User: The target is a STAS domain-containing protein from Thalassomonas.

Target sequence: MSQIEFALSAQGGTLSGEFTRHTVPTLAANTIKKLLKNDNAVLDLKAVSGVDTAGLAWLLALVEQAEKARKEVTLKHLPEDLLKLAKLSGVDHFLPIREC

Starting nanobody, numbered sequentially: QVQLVESGGGSVQAGGSLRLSCAASGQTSSLIYLGWFRQAPGKEREGVAALNKRYGNTYYADSVKGRFTVSLDNAKNTVYLQMNSLKPEDTALYYCAAADRLPTNRFRAEDYDYWGQGTQVTVSA

Structure prediction before any mutation:
């Protein structure tokens, strides 16, 4: 069964599992608001196992909301497949990737 | 291709003010961030102020917060740095920078793609 889990952390949060069109709709509506509660947030993606363009769209929405709210978000351990999707879609320059 | 040209540098006594300008030309519609950096003799280049071109958000290094103001005139593609209450430690070569991608750190020079030649600011005691 395909699942995605979000967990809050002191620095922001983590996503674990499949990050796709089938799982993104199961994320709570306030997930982005919770992640952006503080001025600086780190979203750790190390435990993400699958990705598609719905996962990418969710990340772009996160980044847009952070910029509008004058908050900083950093993406840690971005999956290589997600970066490839972002490059193919011409939107990789909008992703705030740490250590890349 | 984007070109950046700074102006407004000069000499001033401590406590004084200067306004730097940076005119951007070329393919400016692709720009996402604008920033001011400075480099004092014998020191590393450091970020001073940054501005999100689309949303107008501004950010400042702690050392200049409350004294410097960055702003943008979108119609002229010109970014300004108003520098008030200047101190001798503000003496540096000031660079305008622009990025056509979202910086991972708004004050990280490596995240900016385009640079001006710099304008000298000298603050005497």
């Amino acid at each position: 069964m395909s699942q995605i889990e979000f967990a809050l952390s002191a620095q922001g949060g983590t996503l674990s599992g499949e990050f796709t069109r089938h799982t993104v709709p199961t994320l709570a509506a306030n997930t982005i608001k919770k992640l952006l509660k503080n001025d600086n947030a780190v979203l750790d993606l190390k435990a993400v196992s699958g990705v598609d363009t719905a996962g990418l769209a969710w990340l772009l929405a996160l980044v847009e909301q952070a910029e509008k709210a004058r908050k900083e978000v950093t993406l840690k351990h971005l999956p290589e497949d997600l970066l490839k999707l972002a490059k193919l879609s011409g939107v990789d320059h909008f992703l705030p990737i740490r250590e890349c | 291709q984007v070109q950046l040209v700074e102006s407004g540098g000069g000499s001033v006594q401590a406590g004084g003010s200067l306004r730097l300008s940076c005119a951007a030309s070329g393919q400016t519609s692709s720009l996402i961030y604008l920033g001011w950096f400075r480099q004092a003799p014998g020191k590393e280049r450091e970020g001073v102020a940054a501005l999100n071109k689309r949303y107008g958000n501004t950010y400042y290094a702690d050392s200049v917060k409350g004294r410097f103001t960055v702003s943008l005139d979108n119609a002229k593609n010109t970014v300004y740095l108003q520098m008030n209450s200047l101190k001798p430690e503000d003496t540096a070569l000031y660079y305008c920078a622009a990025a056509d991608r979202l910086p991972t750190n708004r004050f990280r020079a490596e995240d900016y793609d385009y640079w001006g030649q710099g304008t000298q600011v000298t603050v005497s005691a």

Every structure and binding outcome here is computed, not measured.

What does N57D/L102M/N105S do to the binder?

Reply: Computed binding goes up sharply, and this becomes the baseline. In CDR2, Asp57 trades contacts with target Glu67 and Arg70 for a salt bridge to target Lys68. In CDR3, Met102 keeps leucine's contacts and also reaches target Leu95, while Ser105 hydrogen-bonds to target Glu72. Any of the three may contribute.

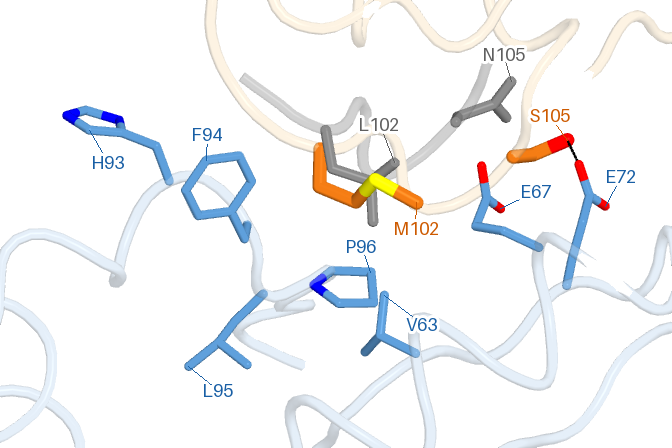
L102M/N105S near target Glu67, Glu72 and His93 to Pro96, with old side chains gray, new ones orange and target residues blue. Throughout, dashed lines are the polar contacts of just the one model drawn; the text counts only contacts that most of the models share.

User: What about N52V/Y55D/D57R, all in CDR2?

Reply: Predicted affinity is lower, so the baseline stays. Val52 cannot keep asparagine's hydrogen bond to target Glu67, and Asp55 loses the packing against target Glu64. Arg57 pairs with target Glu64 instead of Lys68, apparently without making up the difference.

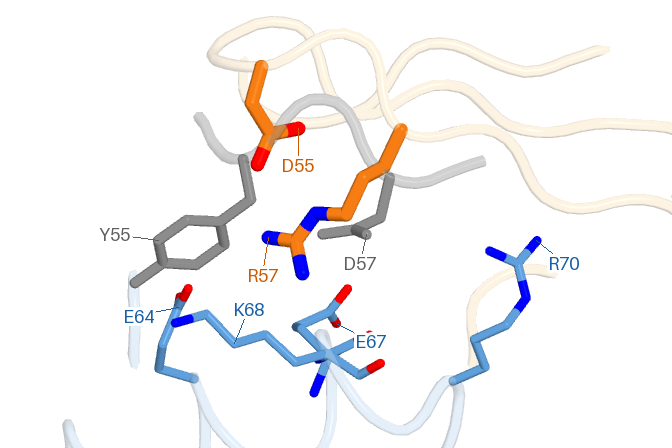
D57R and Y55D beside target Glu64, Glu67, Lys68 and Arg70.

User: How does Y33L/Y59E fare?

Reply: It comes out far behind in the prediction, with no reliable pose. In the baseline, CDR1's Tyr33 hydrogen-bonds to target Glu67, and binder Tyr59 to that residue's backbone. Removing both hydroxyls and bringing a negative charge near that glutamate may be the problem.

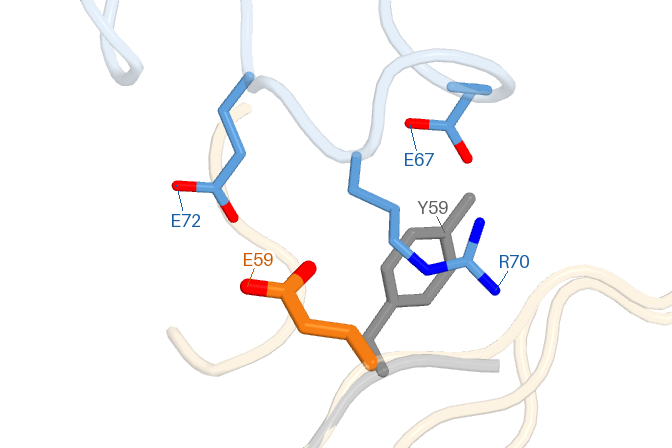
Y59E laid onto the baseline pose, with target Glu67, Arg70 and Glu72.

User: And Y55R/M102Y?

Reply: This is predicted to bind far worse, and its placement is uncertain. Binder Tyr55 rested on target Glu64, and Met102 against target Glu67, Phe94, Leu95 and Pro96. A tyrosine ring may be too bulky for the latter site, though this step doesn't isolate it.

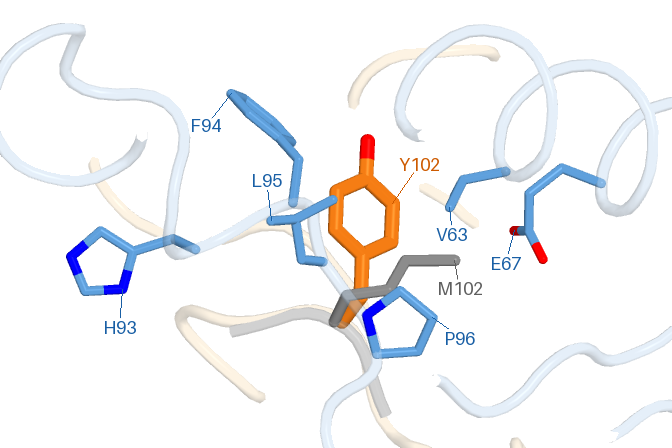
M102Y overlaid on the baseline pose among target Val63, Glu67 and His93 to Pro96.

User: What happens with D57E/R106S?

Reply: Computed binding drops steeply, leaving no dependable pose. CDR3's Arg106 made salt bridges with target Glu67 and Glu72 and a hydrogen bond to the backbone of target Lys71. Serine has neither the charge nor the reach for that, and the longer Glu57 might also fit target Lys68 less well.

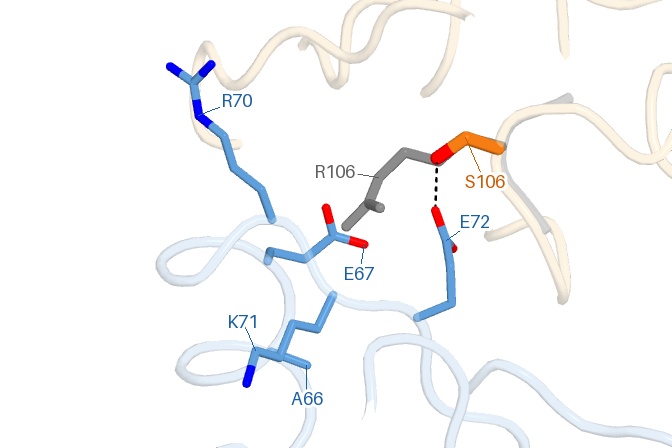
R106S with target Glu67, Lys71 and Glu72.

User: What does Y33I/D57H give?

Reply: Predicted affinity is much lower. His57 hydrogen-bonds to target Glu67 and packs against Lys68 and Arg70, but aspartate's salt bridge is gone, and Ile33 loses tyrosine's hold on target Glu67. The new contacts seem not to cover those losses.

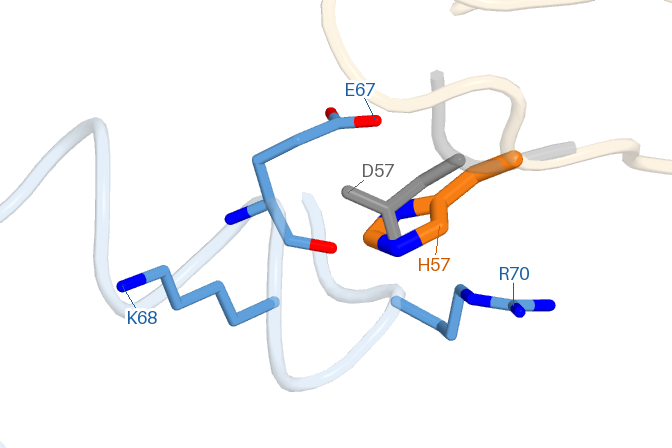
D57H beside target Glu67, Lys68 and Arg70.

User: How about R54V/Y59N/P103I?

Reply: It is predicted to destabilize the complex greatly. Val54 still meets target Phe94, and Ile103, like proline, only grazes target Pro96. The shorter Asn59 loses the hydrogen bond to target Glu67's backbone. Binder Asp57 also ends up near that glutamate, where repulsion may add to the cost.

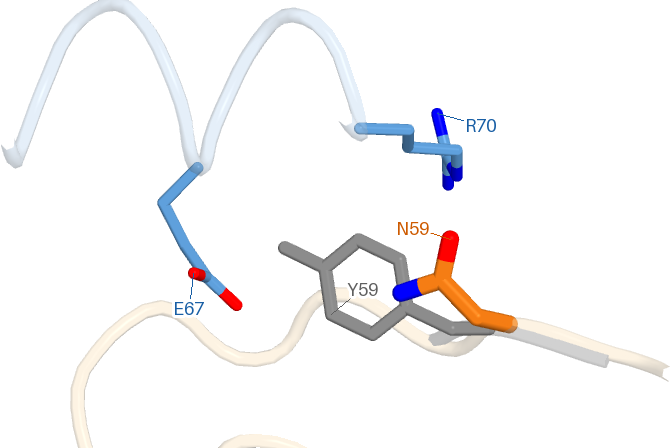
Y59N with target Glu67 and Arg70.

User: And N52K/Y55R/F107H?

Reply: Computed binding goes down. Lys52 gains a salt bridge with target Glu67 while binder Arg106 loses its own, suggesting that the two compete for one carboxylate. Arg55 lies against target Lys68 rather than Glu64, and His107 makes no lasting contact.

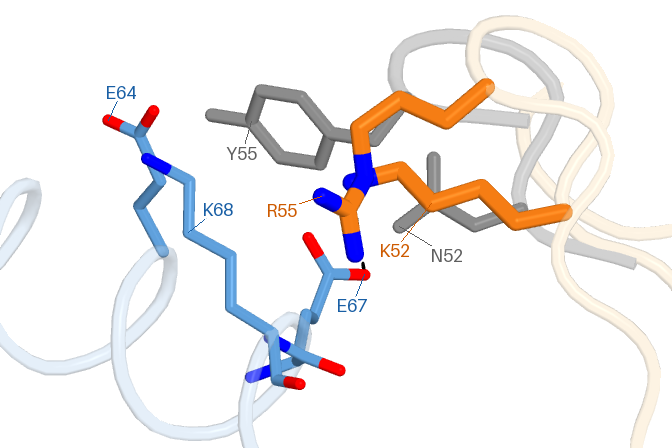
Y55R and N52K near target Glu64, Glu67 and Lys68.

User: What comes of Y59E/R101Y?

Reply: The design is predicted to bind much worse, with no trustworthy pose to explain why. Binder Arg101 had packed against target His93. Glu59 again replaces a ring that rested on target Arg70 with an acid near target Glu67, a plausible but unproven liability.

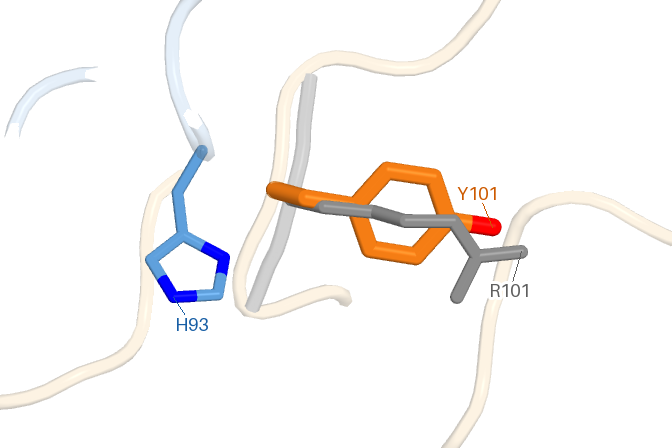
R101Y placed on the baseline pose beside target His93.

User: What about D100F/T104Y in CDR3?

Reply: It falls far behind in the prediction. Phe100 packs against target His93, and Tyr104 exchanges contact with target Pro96 for packing and a hydrogen bond with Arg98. Binder Met102 slips off target Leu95, but the contacts don't explain so large a drop.

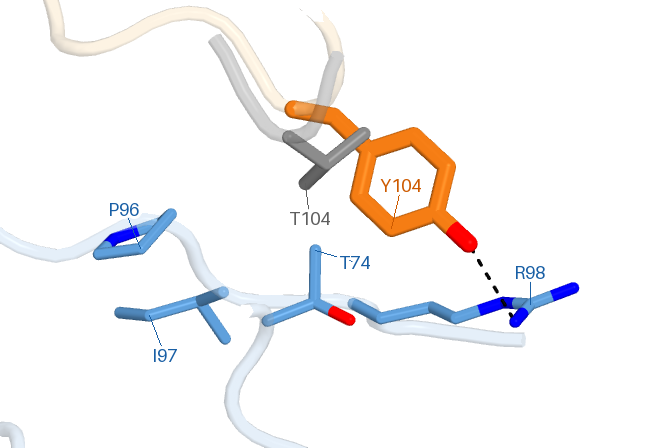
T104Y with target Thr74, Pro96, Ile97 and Arg98.

User: How does R54M/Y59H/R106Y do?

Reply: Predicted affinity is far lower, and the binding pose is unresolved. Neutral Tyr106 cannot replace arginine's salt bridges to target Glu67 and Glu72. That is a likely cause, although the other edits alter residues that touched target Phe94 and Arg70.

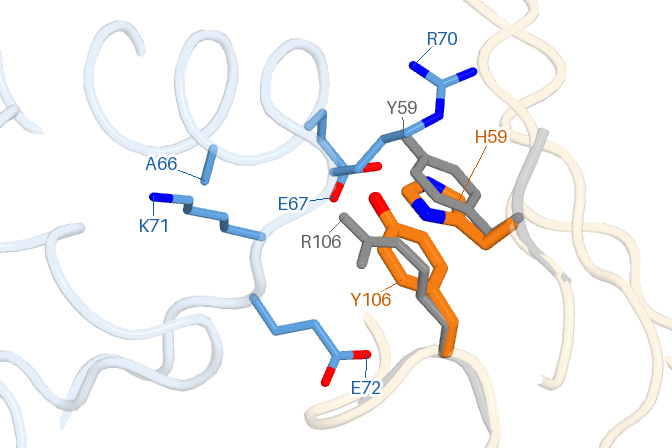
R106Y and Y59H laid onto the baseline pose near target Glu67, Arg70 and Glu72.

User: And Y33W/D57S/S105A?

Reply: Computed binding goes far down, and no convincing pose emerges. The replaced residues made polar contacts with target Glu67, Lys68 and Glu72, respectively. Tryptophan and alanine lack the hydroxyls and serine lacks the charge, so each could hurt.

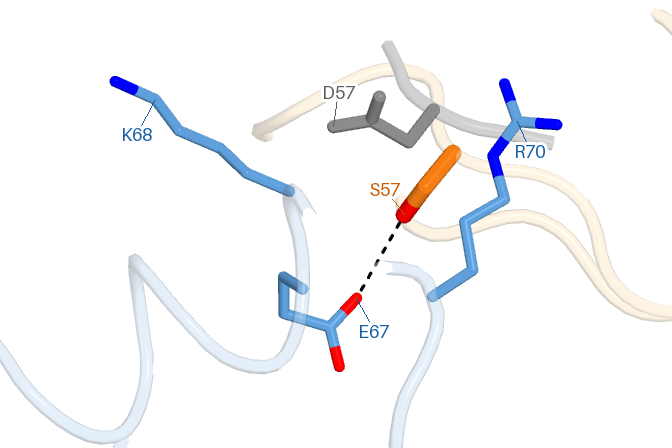
D57S near target Glu67, Lys68 and Arg70.

User: What happens with M102I/S105R?

Reply: This is predicted to bind better and becomes the baseline. Ile102 keeps methionine's packing partners and the backbone hydrogen bond with target His93, perhaps filling the site with less flexibility. Arg105 leaves target Glu72 for Asn40, and binder Arg101 gains hydrogen bonds to target Asp92 and Arg98. Neither edit can be credited alone.

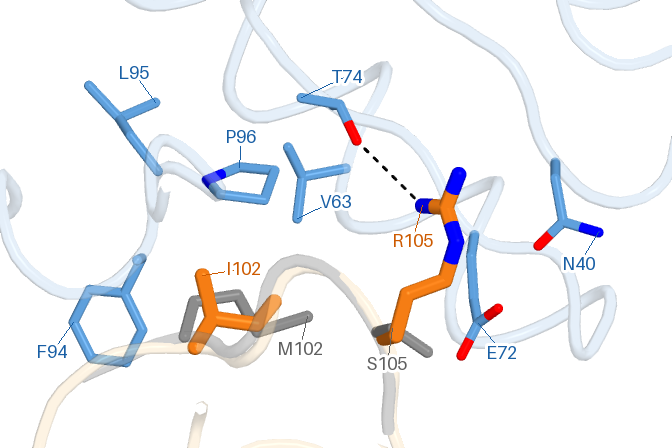
M102I/S105R with target Asn40, Glu72 and Phe94 to Pro96.

User: What does Y55R/Y59F/R105S give?

Reply: Predicted affinity is higher, and these edits join the baseline. Arg55 packs against target Lys68, Phe59 stays on target Arg70 while giving up tyrosine's hydrogen bonds to Glu67, and Ser105 only skims the target. Binder Asp57 now forms a salt bridge with target Arg70, and binder Thr104 hydrogen-bonds to target Arg98, which may explain the gain. Y55R also appeared in two losing steps, so its own effect is unclear.

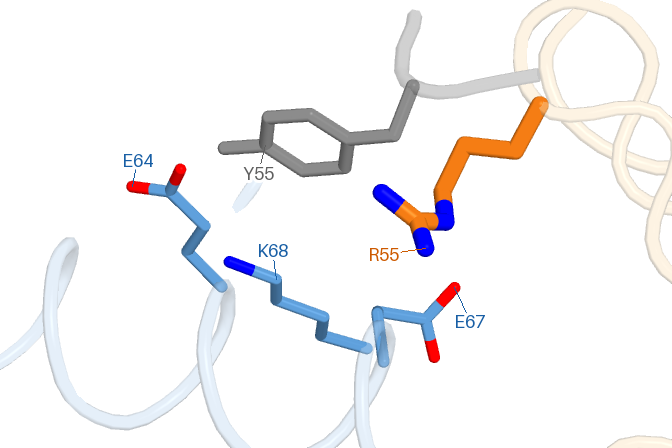
Y55R beside target Glu64, Glu67 and Lys68.

User: How about R55S/P103E?

Reply: It is predicted to destabilize the complex severely, with no reliable pose. Serine is probably too short to reach target Lys68 as arginine did. Binder Pro103 hardly met target Pro96, but it may have held CDR3 in shape.

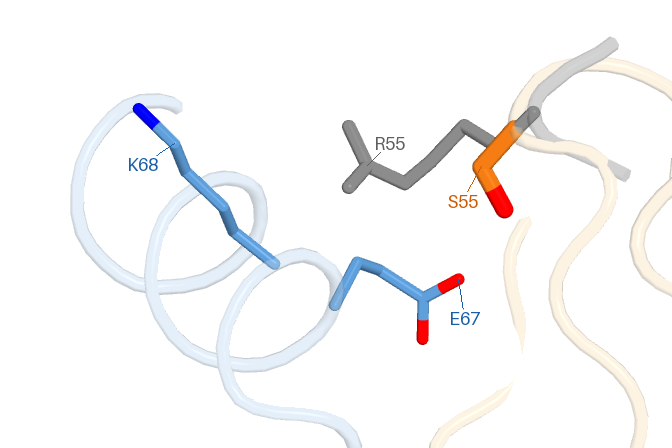
R55S overlaid on the baseline pose with target Glu67 and Lys68.

User: And T58D/R101T/T104Q?

Reply: Computed binding falls sharply, and the new contacts are uncertain. Binder Thr58 bonded to target Arg70 through its backbone, Arg101 lay on target His93, and Thr104 nestled among target Thr74, Pro96, Ile97 and Arg98. Glutamine may be too long for that niche.

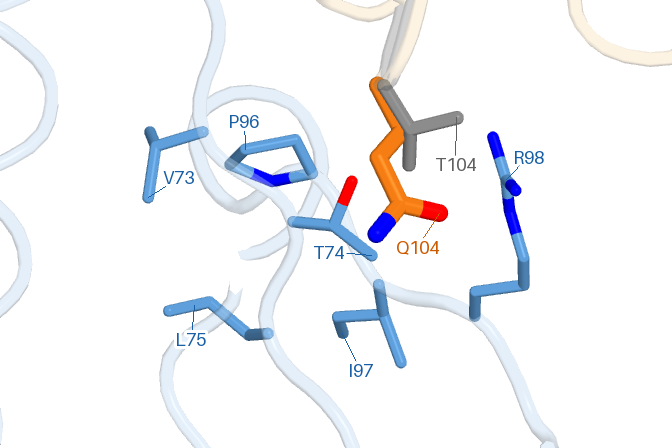
T104Q placed on the baseline pose among target Thr74 and Pro96 to Arg98.

User: What comes of F59L/P103I/R106Y?

Reply: Predicted affinity is much lower, without a credible pose. As in the other steps that remove binder Arg106, losing its salt bridges to target Glu67 and Glu72 is a likely cost. The ring against target Arg70 and the CDR3 proline go too.

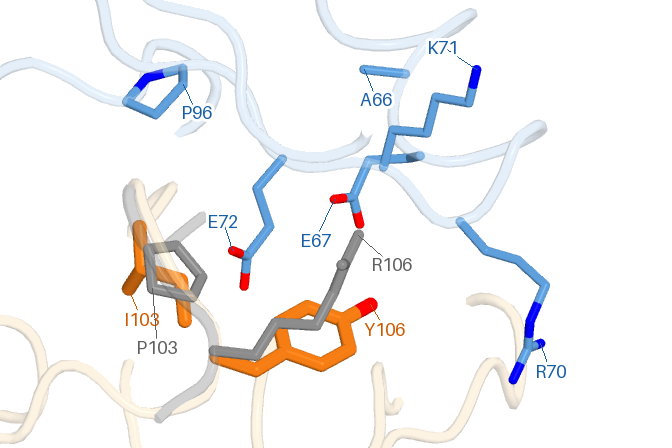
R106Y and P103I laid onto the baseline pose near target Glu67, Glu72 and Pro96.

User: How does R55W/D57W/F59W fare?

Reply: It comes out far behind in the prediction. The tryptophans spread over target Glu64, Glu67, Lys68 and Arg70 to Glu72, but binder Asp57's salt bridge disappears. Covering so charged a surface without pairing its charges is probably costly.

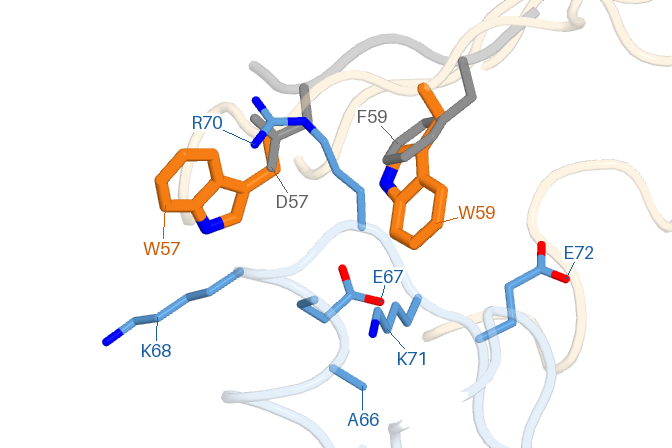
D57W and F59W against target Glu67, Lys68 and Arg70 to Glu72.

User: Which design is best overall, and what does this target want?

Reply: The best carries Y55R/N57D/Y59F/L102I/N105S. It is predicted to bind far better than the start, with a confidently modelled interface.

Final sequence: QVQLVESGGGSVQAGGSLRLSCAASGQTSSLIYLGWFRQAPGKEREGVAALNKRRGDTFYADSVKGRFTVSLDNAKNTVYLQMNSLKPEDTALYYCAAADRIPTSRFRAEDYDYWGQGTQVTVSA

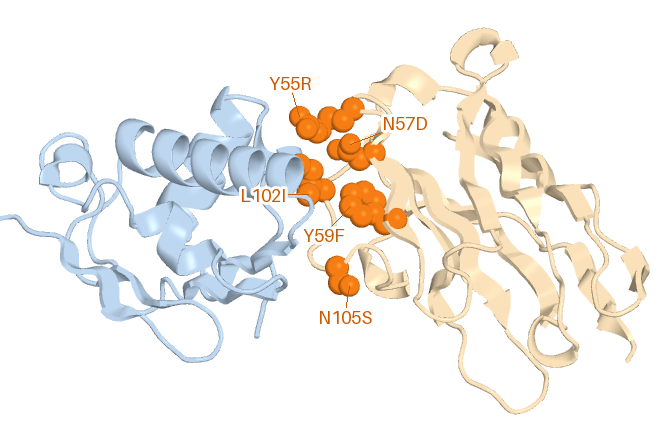
The final complex, with the target pale blue, the binder pale orange and side chains that differ from the start as orange spheres.

The predictions favor a binder that surrounds target Glu67 with hydrogen-bond donors, Tyr33 and Asn52, and with Arg106, which also pairs with target Glu72. Facing target Lys68 and Arg70, they favor a short acid at binder position 57 and tyrosine or phenylalanine at 59. Along target His93 to Arg98, they favor binder Arg101, a nonaromatic hydrophobic residue such as isoleucine or methionine at 102, and compact threonine at 104.

They disfavor replacing binder Tyr33, Pro103 or Arg106, putting an acid at 59, and crowding the interface with large rings. Because every step combined edits, these preferences for single positions remain inferences.